# Reshaping an antibody interface on a DUF4143 protein

The target is a DUF4143 domain-containing protein from Gammaproteobacteria: MSISRQTVDQYLYEFDQSYQVTYVNYSRANELTDAQLLLTLERGCERKTFAFSQPHFSDVDKNLIASHGLYIAAIKSSPLAPNRVEVGDIEGGFSYFSAKNVKNITPTA

The starting binder is an antibody Fv with a heavy chain (HC) and a light chain (LC): VH: QVQLKQSDAELVKPGASVKISCKASGYTVTLFVIHWVKQKPEQGLDWIGYINSYSGKAKYNEKFKDKVTLTADKSSSTASMHLNSLTSEDSAVYFCKRRYRDFFYWGQGTTLTVSS VL: DILMTQSHKFMSTSVGDRVSITCKASQDISDLLAWYQQKPGRSPKVLIYSASIRYTGVPDRFTGSGSGTDFTLTISNVQSEDLTDYFCQQEYNYPLTFGVGTKLELK

Predicted structure:
């Protein structure tokens, strides 16, 4: 039972060091909804918020909020590793968490 | 295609100082972290530290903090390592390297020879 | 500082063999380990990152396994060009540290 990190299929978003993580919220699953993580990144007036369903955190003891840049990527799934997205560190190349999917929920004006 | 191109080999006398450069090309380079590594013959590699070109801040391995100064120039996409008070123990090949997501880039190495 | 130990400085093998090179970390580093190949006078070339992910262009005879403290690089069907130096690097915490290397030689 060697557990391998899933290979990136496509990079969806990249937030270099000019962005800051300004909001992280984890909501547990309940009888009506899956577990969810909300993530907001900001640069100047630009703001992006993403919702990740069924997040699975890596066991890497690294602080997402103190990141020096993040990516969001589609990852290749398998029968034993069904998650489809990953949030990782641009400069360190490690994964913070994977999730079932991601939605860009940035409010429109 | 990303490349890290290092400055040429150096032959210097003990007590002098030297600057080794590492120029990045082939990508948007204004926001990067460059690591430096020392390799002596028949010895392992030593991580010297990194320079963050966005913040201008460096982090040093304690072994090298009094020997080395790291800088970066965003406009030329160049990171530099300054070594002071050279001795024969500083003779080595020095590499710059960068990681970007799942990509690994290494410079070709710069051989420093400190000889009287 | 995280010590990376490669217990064998030299290993003898024959072309076509299967060989395993080990690397042990002095503390849990999760899967934050890379394997490098280095030929004399050349820059290190990454083979494996995140303990088990093969870098682009690396032949599938190279495989990495392990997590935590014990890591293995396995070369199946060894080729003559594989008879060179291999070392591991942890990417978990500063200072970044390297194994001293294992030289793979012809038996």
């Amino acid at each position: 039972m060697s557990i391998s990190r899933q290979t990136v299929d496509q990079y969806l978003y990249e937030f270099d060091q000019s962005y800051q993580v300004t909001y992280v919220n984890y909501s547990r699953a309940n009888e009506l909804t899956d577990a969810q993580l909300l993530l907001t990144l900001e640069r100047g007036c630009e703001r992006k918020t993403f919702a990740f369903s069924q997040p699975h955190f890596s066991d890497v003891d690294k602080n997402l909020i103190a990141s020096h840049g993040l990516y969001i990527a589609a990852i290749k799934s398998s029968p034993l590793a069904p998650n489809r997205v990953e949030v990782g560190d641009i400069e360190g190349g490690f994964s913070y968490f994977s999730a079932k999917n991601v939605k860009n929920i940035t409010p429109t004006a | 295609q990303v490349q890290l191109k290092q400055s040429d080999a150096e032959l210097v006398k003990p007590g002098a100082s030297v600057k080794i450069s590492c120029k990045a090309s082939g990508y948007t380079v204004t926001l990067f972290v460059i690591h430096w590594v020392k390799q002596k013959p028949e010895q392992g590699l030593d991580w010297i530290g990194y320079i963050n070109s966005y913040s201008g801040k460096a982090k040093y391995n304690e072994k090298f903090k009094d020997k080395v100064t790291l800088t970066a120039d965003k406009s030329s996409s160049t990171a530099s390592m300054h070594l002071n008070s050279l001795t024969s123990e500083d003779s080595a090949v020095y590499f710059c390297k960068r990681r970007y997501r799942d990509f690994f880039y290494w410079g070709q190495g710069t051989t420093l020879t400190v000889s009287s | 500082d995280i010590l990376m130990t490669q217990s064998h400085k030299f290993m003898s093998t024959s072309v076509g063999d299967r060989v395993s090179i080990t690397c042990k970390a002095s503390q849990d580093i999760s899967d934050l380990l890379a394997w490098y190949q280095q030929k004399p006078g050349r820059s290190p070339k990454v083979l494996i990152y995140s303990a088990s992910i093969r870098y682009t262009g690396v032949p599938d005879r190279f495989t990495g396994s392990g997590s935590g403290t014990d890591f293995t690089l396995t070369i199946s069907n060894v080729q003559s060009e594989d008879l060179t130096d291999y070392f591991c690097q942890q990417e978990y915490n500063y200072p970044l540290t390297f194994g001293v290397g294992t030289k793979l030689e012809l038996k």

The site consists mostly of loops. HC CDR3 meets target Tyr11, Glu14 and the stretch from Ile90 to Gly93, while the other HC loops reach target Asp16 to Ser18. The LC faces target Arg5, Phe94 and the loop from Asp59 to Lys62.

All structures and binding changes here come from a model's predictions, not from measurement. Numbering is sequential along each chain, and each mutant is built on the parent sequence, the best design so far.

## The HC loops and the target's glutamates

The first mutant combines HC Phe32Arg/Asn52His/Tyr54His with LC Tyr92Lys. In the parent sequence, HC Phe32 grazes target Gln17 and Glu91, HC Asn52 hydrogen-bonds to target Gln17, and HC Tyr54 rests on target Gln17 and Ser18. The LC Tyr92 backbone bonds to target Lys62. Predicted binding is much weaker, and the model cannot place the antibody reliably. Disturbing several neighbours of target Gln17 together may be responsible.

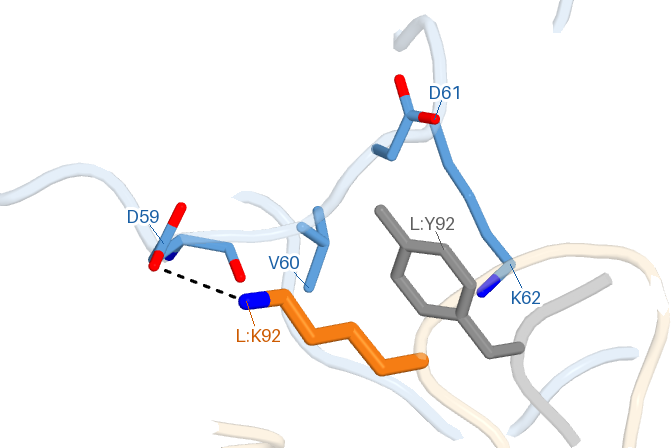
LC Tyr92Lys beside target Asp59 to Lys62, with the old side chain gray, the new one orange and target residues blue. The close-ups each come from a single predicted structure, whose polar contacts are dashed; the text follows the consensus of the predictions, so the two can differ.

HC Arg98Ser/Tyr100Ser comes with LC Glu91Leu. HC Arg98 forms a salt bridge with target Glu91, HC Tyr100 hydrogen-bonds to target Glu14 and leans on Ile90, and LC Glu91 skims target Lys62. The mutant comes out far behind in the prediction, with no dependable binding geometry. Serine is probably too short to reach either target glutamate.

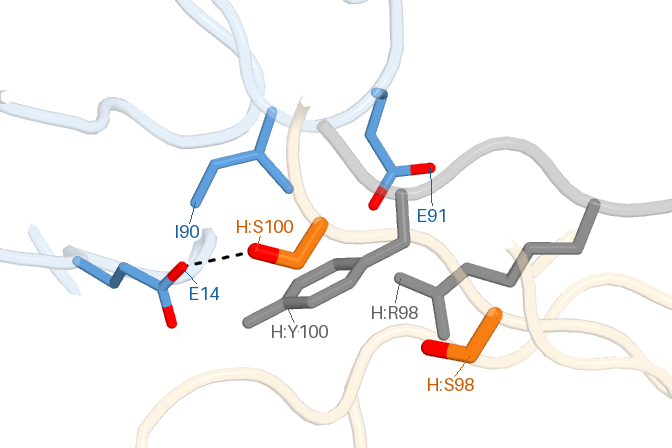
HC Arg98Ser/Tyr100Ser with target Glu14, Ile90 and Glu91.

In HC Val29Thr/Asn52Lys/Ser55Asn/Arg101Lys, the old valine and serine have no lasting contacts, while the asparagine bonds to target Gln17. HC Arg101 pairs with target Glu14 and lies against Tyr11, Tyr71 and Ile90. Predicted binding is greatly reduced. HC Lys101 keeps the salt bridge and HC Lys52 bonds to target His68, but HC Arg99 loses its bond to target Gly93. A long, positive side chain at HC 52 may unsettle the fit, though no change is isolated.

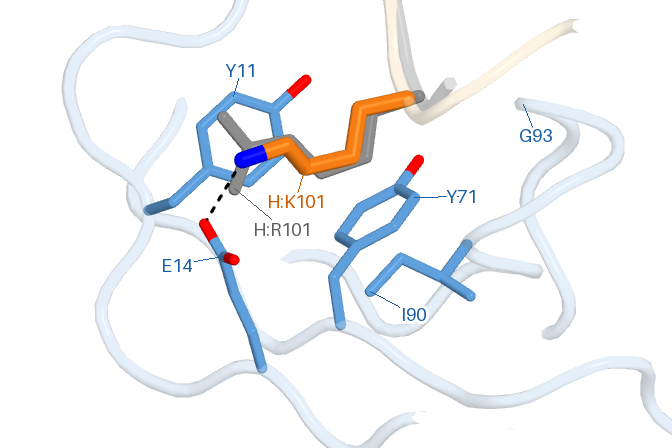
HC Arg101Lys among target Tyr11, Glu14, Tyr71 and Ile90.

HC Arg99Ser/Arg101Ser/Asp102Glu alters residues that bond, respectively, to the backbone of target Gly92 and Gly93, to Glu14 and to Tyr11. It is expected to reduce affinity sharply. The modelled complex is uncertain, plausibly because serines can neither cover the same surface nor offset the charge of target Glu14.

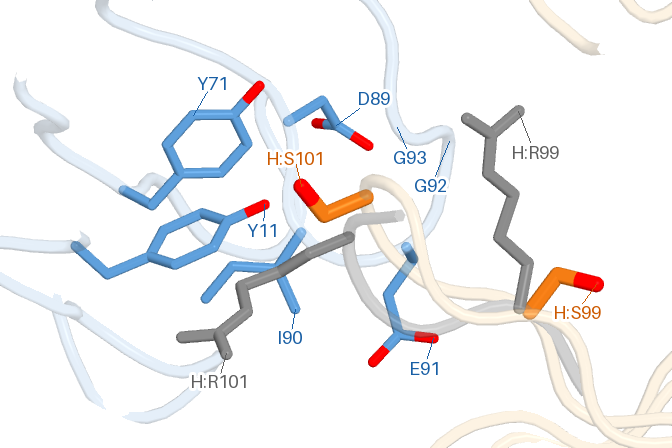
HC Arg99Ser/Arg101Ser, overlaid on the parent pose, near target Tyr11, Tyr71 and Asp89 to Gly93.

Next, HC Leu31Ile/Arg99Tyr/Arg101Lys joins LC Asp31Leu. The old HC residues touch target Asp16, the Gly92 and Gly93 pair, and Glu14, respectively, while LC Asp31 brushes target Arg5. By the model, this mutant is far less likely to bind, and its placement is unresolved. Tyrosine may fit poorly against the target glycines, but the other changes could matter too.

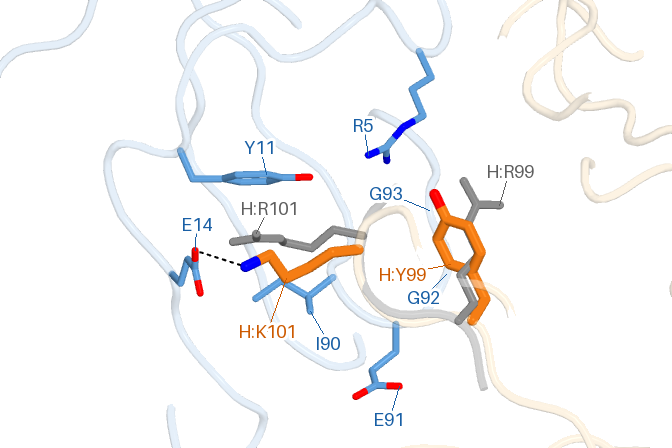
HC Arg99Tyr/Arg101Lys with target Arg5, Tyr11, Glu14 and Ile90 to Gly93.

HC Tyr54Asp/Arg101Lys with LC Glu91Ser replaces the ring over target Gln17 and Ser18, the arginine at target Glu14 and a marginal neighbour of target Lys62. Predicted binding falls steeply, leaving no trustworthy structure. Since lysine can preserve the salt bridge, the lost ring or altered charges elsewhere may contribute.

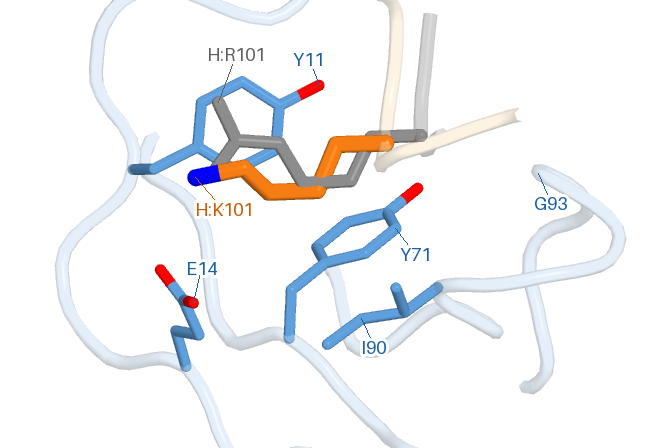
HC Arg101Lys facing target Tyr11, Glu14, Tyr71 and Ile90.

HC Arg98Tyr/Arg101Gly is paired with LC Ser30Gly. The arginines bridge to target Glu91 and Glu14, and the serine hydrogen-bonds to target Asp59. Predicted binding is far weaker, and the model settles on no clear arrangement. Removing the positive partners of these glutamates is a likely cause, and glycine may also loosen the loops.

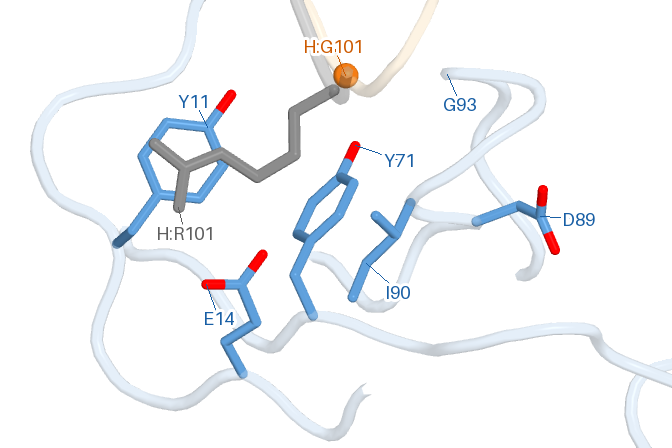
HC Arg101Gly, placed on the parent pose, with target Tyr11, Glu14, Tyr71 and Ile90.

## The flanks at target Phe94 and His68

LC Leu32Asp/Ser50Phe/Ser52Asn changes a leucine lying against target Val60 and Phe94, a serine bonded to target Arg5 and another just reaching target Ser4. A large loss of affinity is predicted. The new contacts cannot be read reliably, but burying a carboxylate against hydrophobic side chains is usually costly, and phenylalanine may crowd target Arg5.

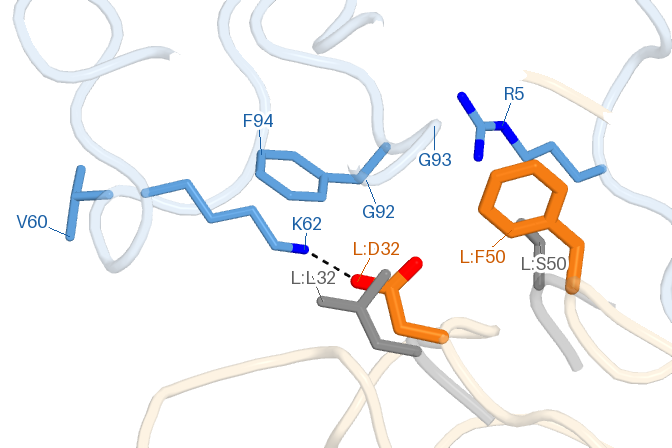
LC Leu32Asp/Ser50Phe near target Arg5, Val60 and Phe94.

HC Asn52Asp/Ser55Asp/Tyr100Arg/Arg101Lys revisits the asparagine at target Gln17, a serine without stable contacts, and the tyrosine and arginine at target Glu14 and Ile90. Predicted binding is improved, and this mutant becomes the parent sequence.

HC Arg100 now forms salt bridges with target Glu14 and Glu91, while HC Lys101 retains the bridge to Glu14 and a backbone bond to Ile90. HC Asp52 keeps its bond to target Gln17 and also meets His68, whereas HC Asp55 stays free. Elsewhere, HC Tyr50 gains a bond to target His68 and HC Asp102 pairs with target Arg5, although LC Ser30 releases target Asp59. Better charge matching probably helps, but the credit belongs to the whole set. Lysine at HC 101 is evidently acceptable in this company.

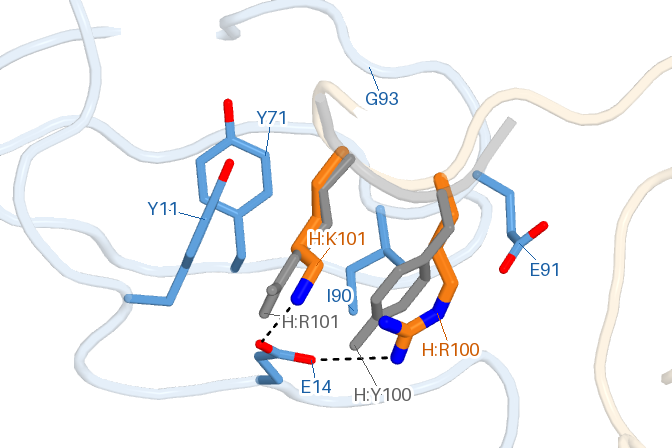
HC Tyr100Arg/Arg101Lys with target Tyr11, Glu14, Ile90 and Glu91.

HC Tyr50Lys/Asp52Trp/Asp102Tyr is combined with LC Ile53Asn. The old HC residues bond to target His68, Gln17 and Arg5, respectively, and LC Ile53 lightly contacts target Arg5 to Thr7. The prediction puts this mutant far behind, without a credible complex. Tryptophan may be too bulky beside target His68, and tyrosine cannot replace the salt bridge to Arg5.

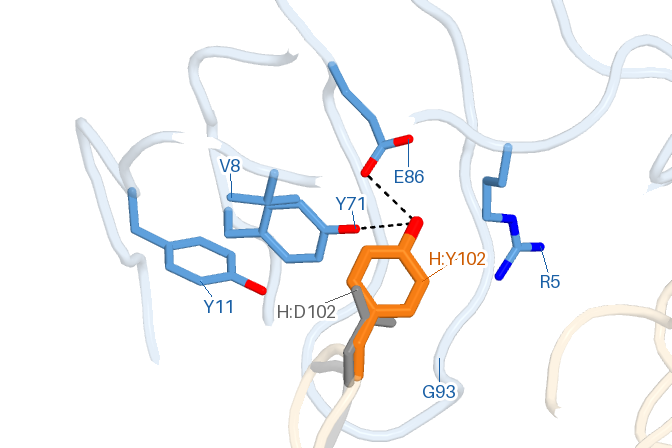
HC Asp102Tyr near target Arg5, Val8 and Tyr11.

## The target's N-terminal segment and the rim

HC Val29Thr/Thr30Asn accompanies LC Asp31Asn. Neither old HC residue holds a steady contact, while LC Asp31 bonds to the backbone of target Arg5. The combination is expected to enhance affinity, and all three changes pass into the parent sequence.

LC Asn31 lies against target Ile3 and bonds to the backbone of Ser4 and Arg5. Its neighbour LC Ser30 gains a bond to the backbone of target Ser2. An amide both donates and accepts hydrogen bonds, which may suit this stretch of main chain. The HC changes could also contribute, although HC Thr29 only grazes target Asp16 and HC Asn30 remains free. HC Arg100 loses its contacts with target Ile90 and Glu91, so these appear dispensable.

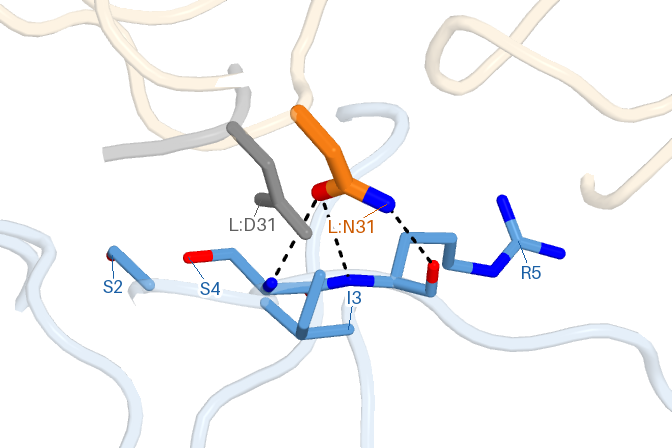
LC Asp31Asn alongside target Ser2, Ile3, Ser4 and Arg5.

HC Thr28Asn/Phe103Asn with LC Asn93Ser changes two HC residues lacking stable contacts and an LC residue at the fringe of target Lys62. Predicted binding is essentially unchanged, so the parent sequence stays. The new residues are equally peripheral, which probably explains the result, and HC Arg100 regains contact with target Ile90 without evident benefit.

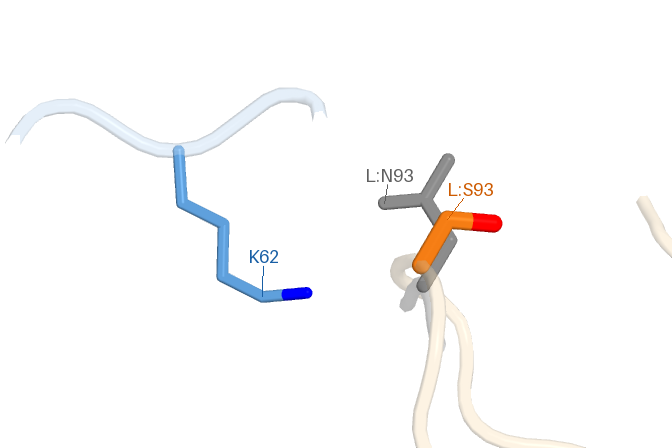
LC Asn93Ser beside target Lys62.

HC Val33Tyr/Arg99Gln/Asp102Gln comes with LC Asn31Tyr. HC Val33 sits against target His68 and Glu91, HC Arg99 covers target Gly93, HC Asp102 engages target Arg5 and Tyr11, and LC Asn31 holds the target's N-terminal backbone. By the model, binding is much less likely, and no firm orientation emerges. The lost negative charge and the added rings are both plausible causes.

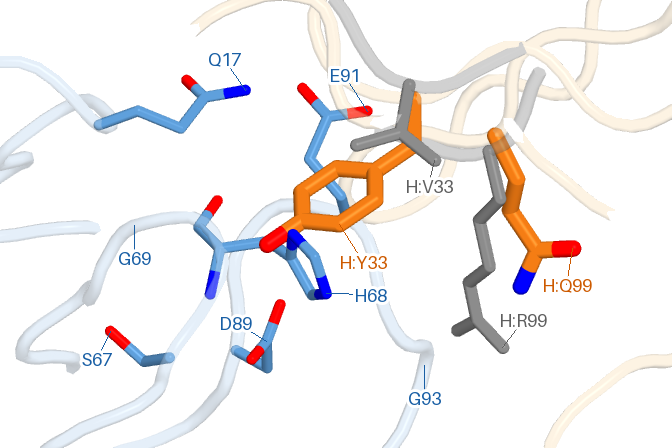
HC Val33Tyr/Arg99Gln, superposed on the parent pose, near target Gln17, His68, Glu91 and Gly93.

HC Arg99Trp/Asp102Ser is joined by LC Ser30Ile/Asn31Glu. The old HC pair contacts target Gly93, Arg5 and Tyr11, and the LC pair bonds to target Ser2, Ser4 and Arg5. Predicted binding is strongly reduced. HC Trp99 still covers target Gly93, and HC Ser102 hydrogen-bonds to target Arg5 and Tyr11 without a salt bridge. LC Ile30 touches target Ser4 and Asp59, and LC Glu31 bonds to Ser4, but the bonds to the target backbone here are gone. These polar losses may outweigh any relief from removing a positive charge near target Arg5.

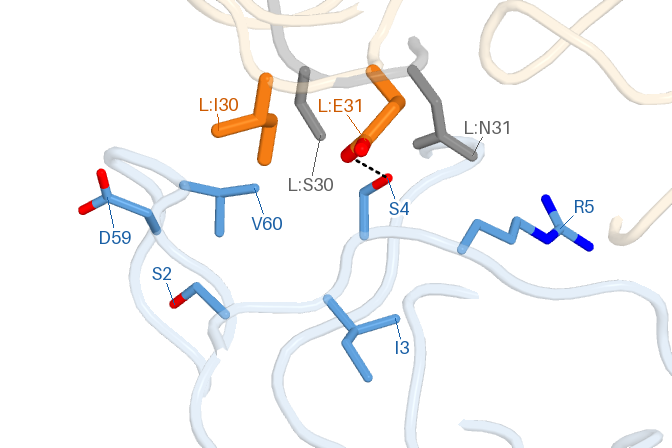
LC Ser30Ile/Asn31Glu with target Ser2 to Arg5, Asp59 and Val60.

## Around target Glu91, Lys62 and Tyr11

HC Val33Tyr/Asp52Tyr with LC Leu32Gly/Ser50Thr replaces HC residues contacting target Glu91, His68 and Gln17, and LC residues resting on target Ser4, Phe94 and Arg5. The mutant comes out far behind in the prediction, and the antibody shifts. HC Tyr33 reaches target Lys62, Glu91, Gly92 and Phe94, and LC Thr50 meets target Thr7, while HC Tyr52 and LC Gly32 make only glancing contact. HC Tyr50 leaves target His68. Adding bulk on one side and removing it on the other may tip the antibody out of position.

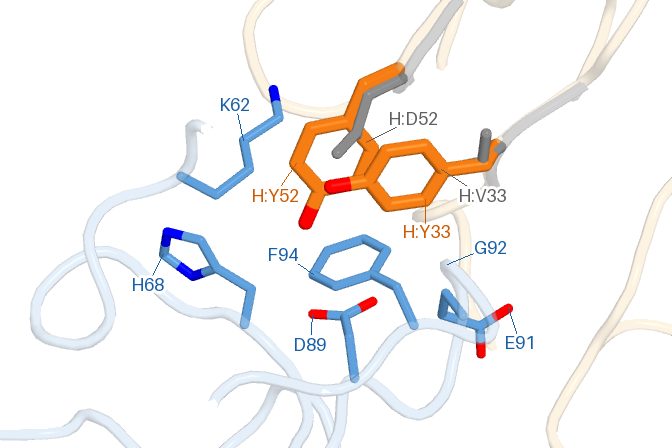
HC Val33Tyr/Asp52Tyr, with the parent laid onto the new pose, near target Lys62, His68, Glu91 and Phe94.

HC Tyr50Thr/Arg98Tyr/Asp102Glu changes the partners of target His68, Glu91 and Arg5, respectively. It is expected to reduce affinity greatly, and the model offers no convincing complex. Losing the bridge to target Glu91 is a likely factor, and glutamate, despite keeping the charge, may be too long for HC 102.

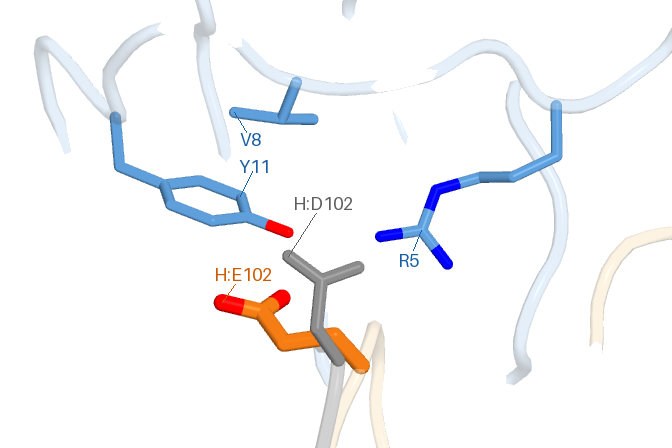
HC Asp102Glu, overlaid on the parent pose, with target Arg5, Val8 and Tyr11.

In HC Thr28Asn with LC Ile29Val/Asn93Ser, the only old residue to reach the target is LC Asn93, which brushes Lys62. Predicted binding is about the same, and the changes are not kept. The new side chains stay peripheral. HC Arg100 picks up target Ile90 and LC Tyr94 picks up target Lys62, apparently to little effect.

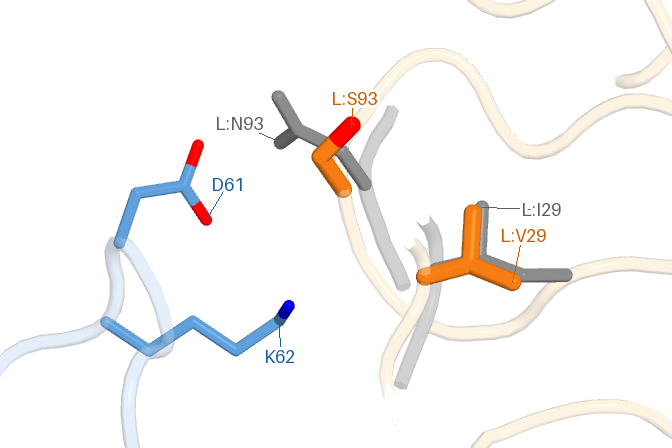
LC Ile29Val/Asn93Ser near target Asp61 and Lys62.

HC Leu31Ala/Arg100Ala/Asp102Tyr is paired with LC Ser50Pro. HC Leu31 lies on target Asp16 and Gln17, HC Arg100 bridges to target Glu14, and both HC Asp102 and LC Ser50 contact target Arg5. Predicted binding is much weaker, with the antibody's position left uncertain. Removing charged partners from target Glu14 and Arg5 together probably contributes.

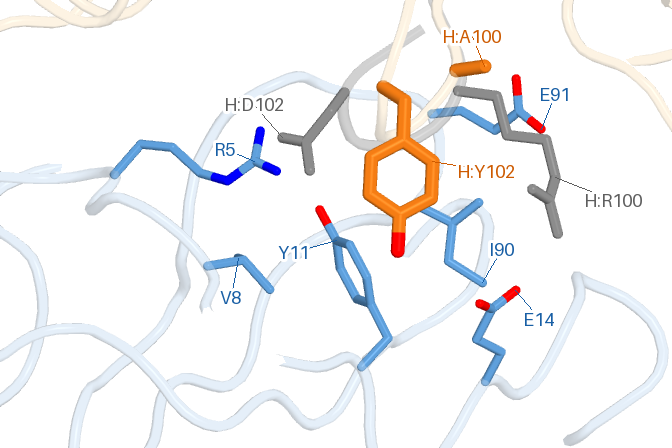
HC Arg100Ala/Asp102Tyr, set on the parent pose, near target Arg5, Tyr11, Glu14 and Ile90.

## The whole interface

The best design carries HC Val29Thr/Thr30Asn/Asn52Asp/Ser55Asp/Tyr100Arg/Arg101Lys and LC Asp31Asn. Its predicted binding is much stronger than that of the starting antibody, and its interface is modelled with confidence.

Its sequence is: VH: QVQLKQSDAELVKPGASVKISCKASGYTTNLFVIHWVKQKPEQGLDWIGYIDSYDGKAKYNEKFKDKVTLTADKSSSTASMHLNSLTSEDSAVYFCKRRRKDFFYWGQGTTLTVSS VL: DILMTQSHKFMSTSVGDRVSITCKASQDISNLLAWYQQKPGRSPKVLIYSASIRYTGVPDRFTGSGSGTDFTLTISNVQSEDLTDYFCQQEYNYPLTFGVGTKLELK

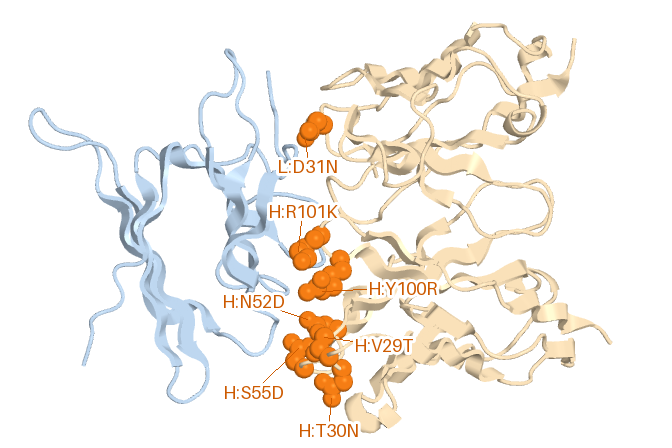
The final complex, with the target pale blue, the antibody pale orange and side chains that differ from the start as orange spheres.

The predictions favor an HC CDR3 that complements the target's charges: HC Arg98 for target Glu91, positive side chains at HC 100 and 101 for target Glu14, and HC Asp102 for target Arg5 and Tyr11. Around target Gln17 and His68, they favor compact residues such as HC Val33 and Asp52, flanked by HC Tyr50 and Tyr54. Small polar side chains at LC 30 and 31 suit the target's N-terminal backbone, and hydrophobic LC Leu32 suits target Phe94.

Because the changes come in groups, these preferences are inferences. Peripheral positions such as HC 28, LC 29 and LC 93 appear tolerant. HC Arg99 is best left in place despite its closeness to target Arg5, since every mutant replacing it falls far behind in the prediction. The model likewise disfavors combinations that strip charges from HC CDR3, put bulky residues at HC 33 or 52, or give up the LC hydrogen bonds to the target's N-terminal backbone.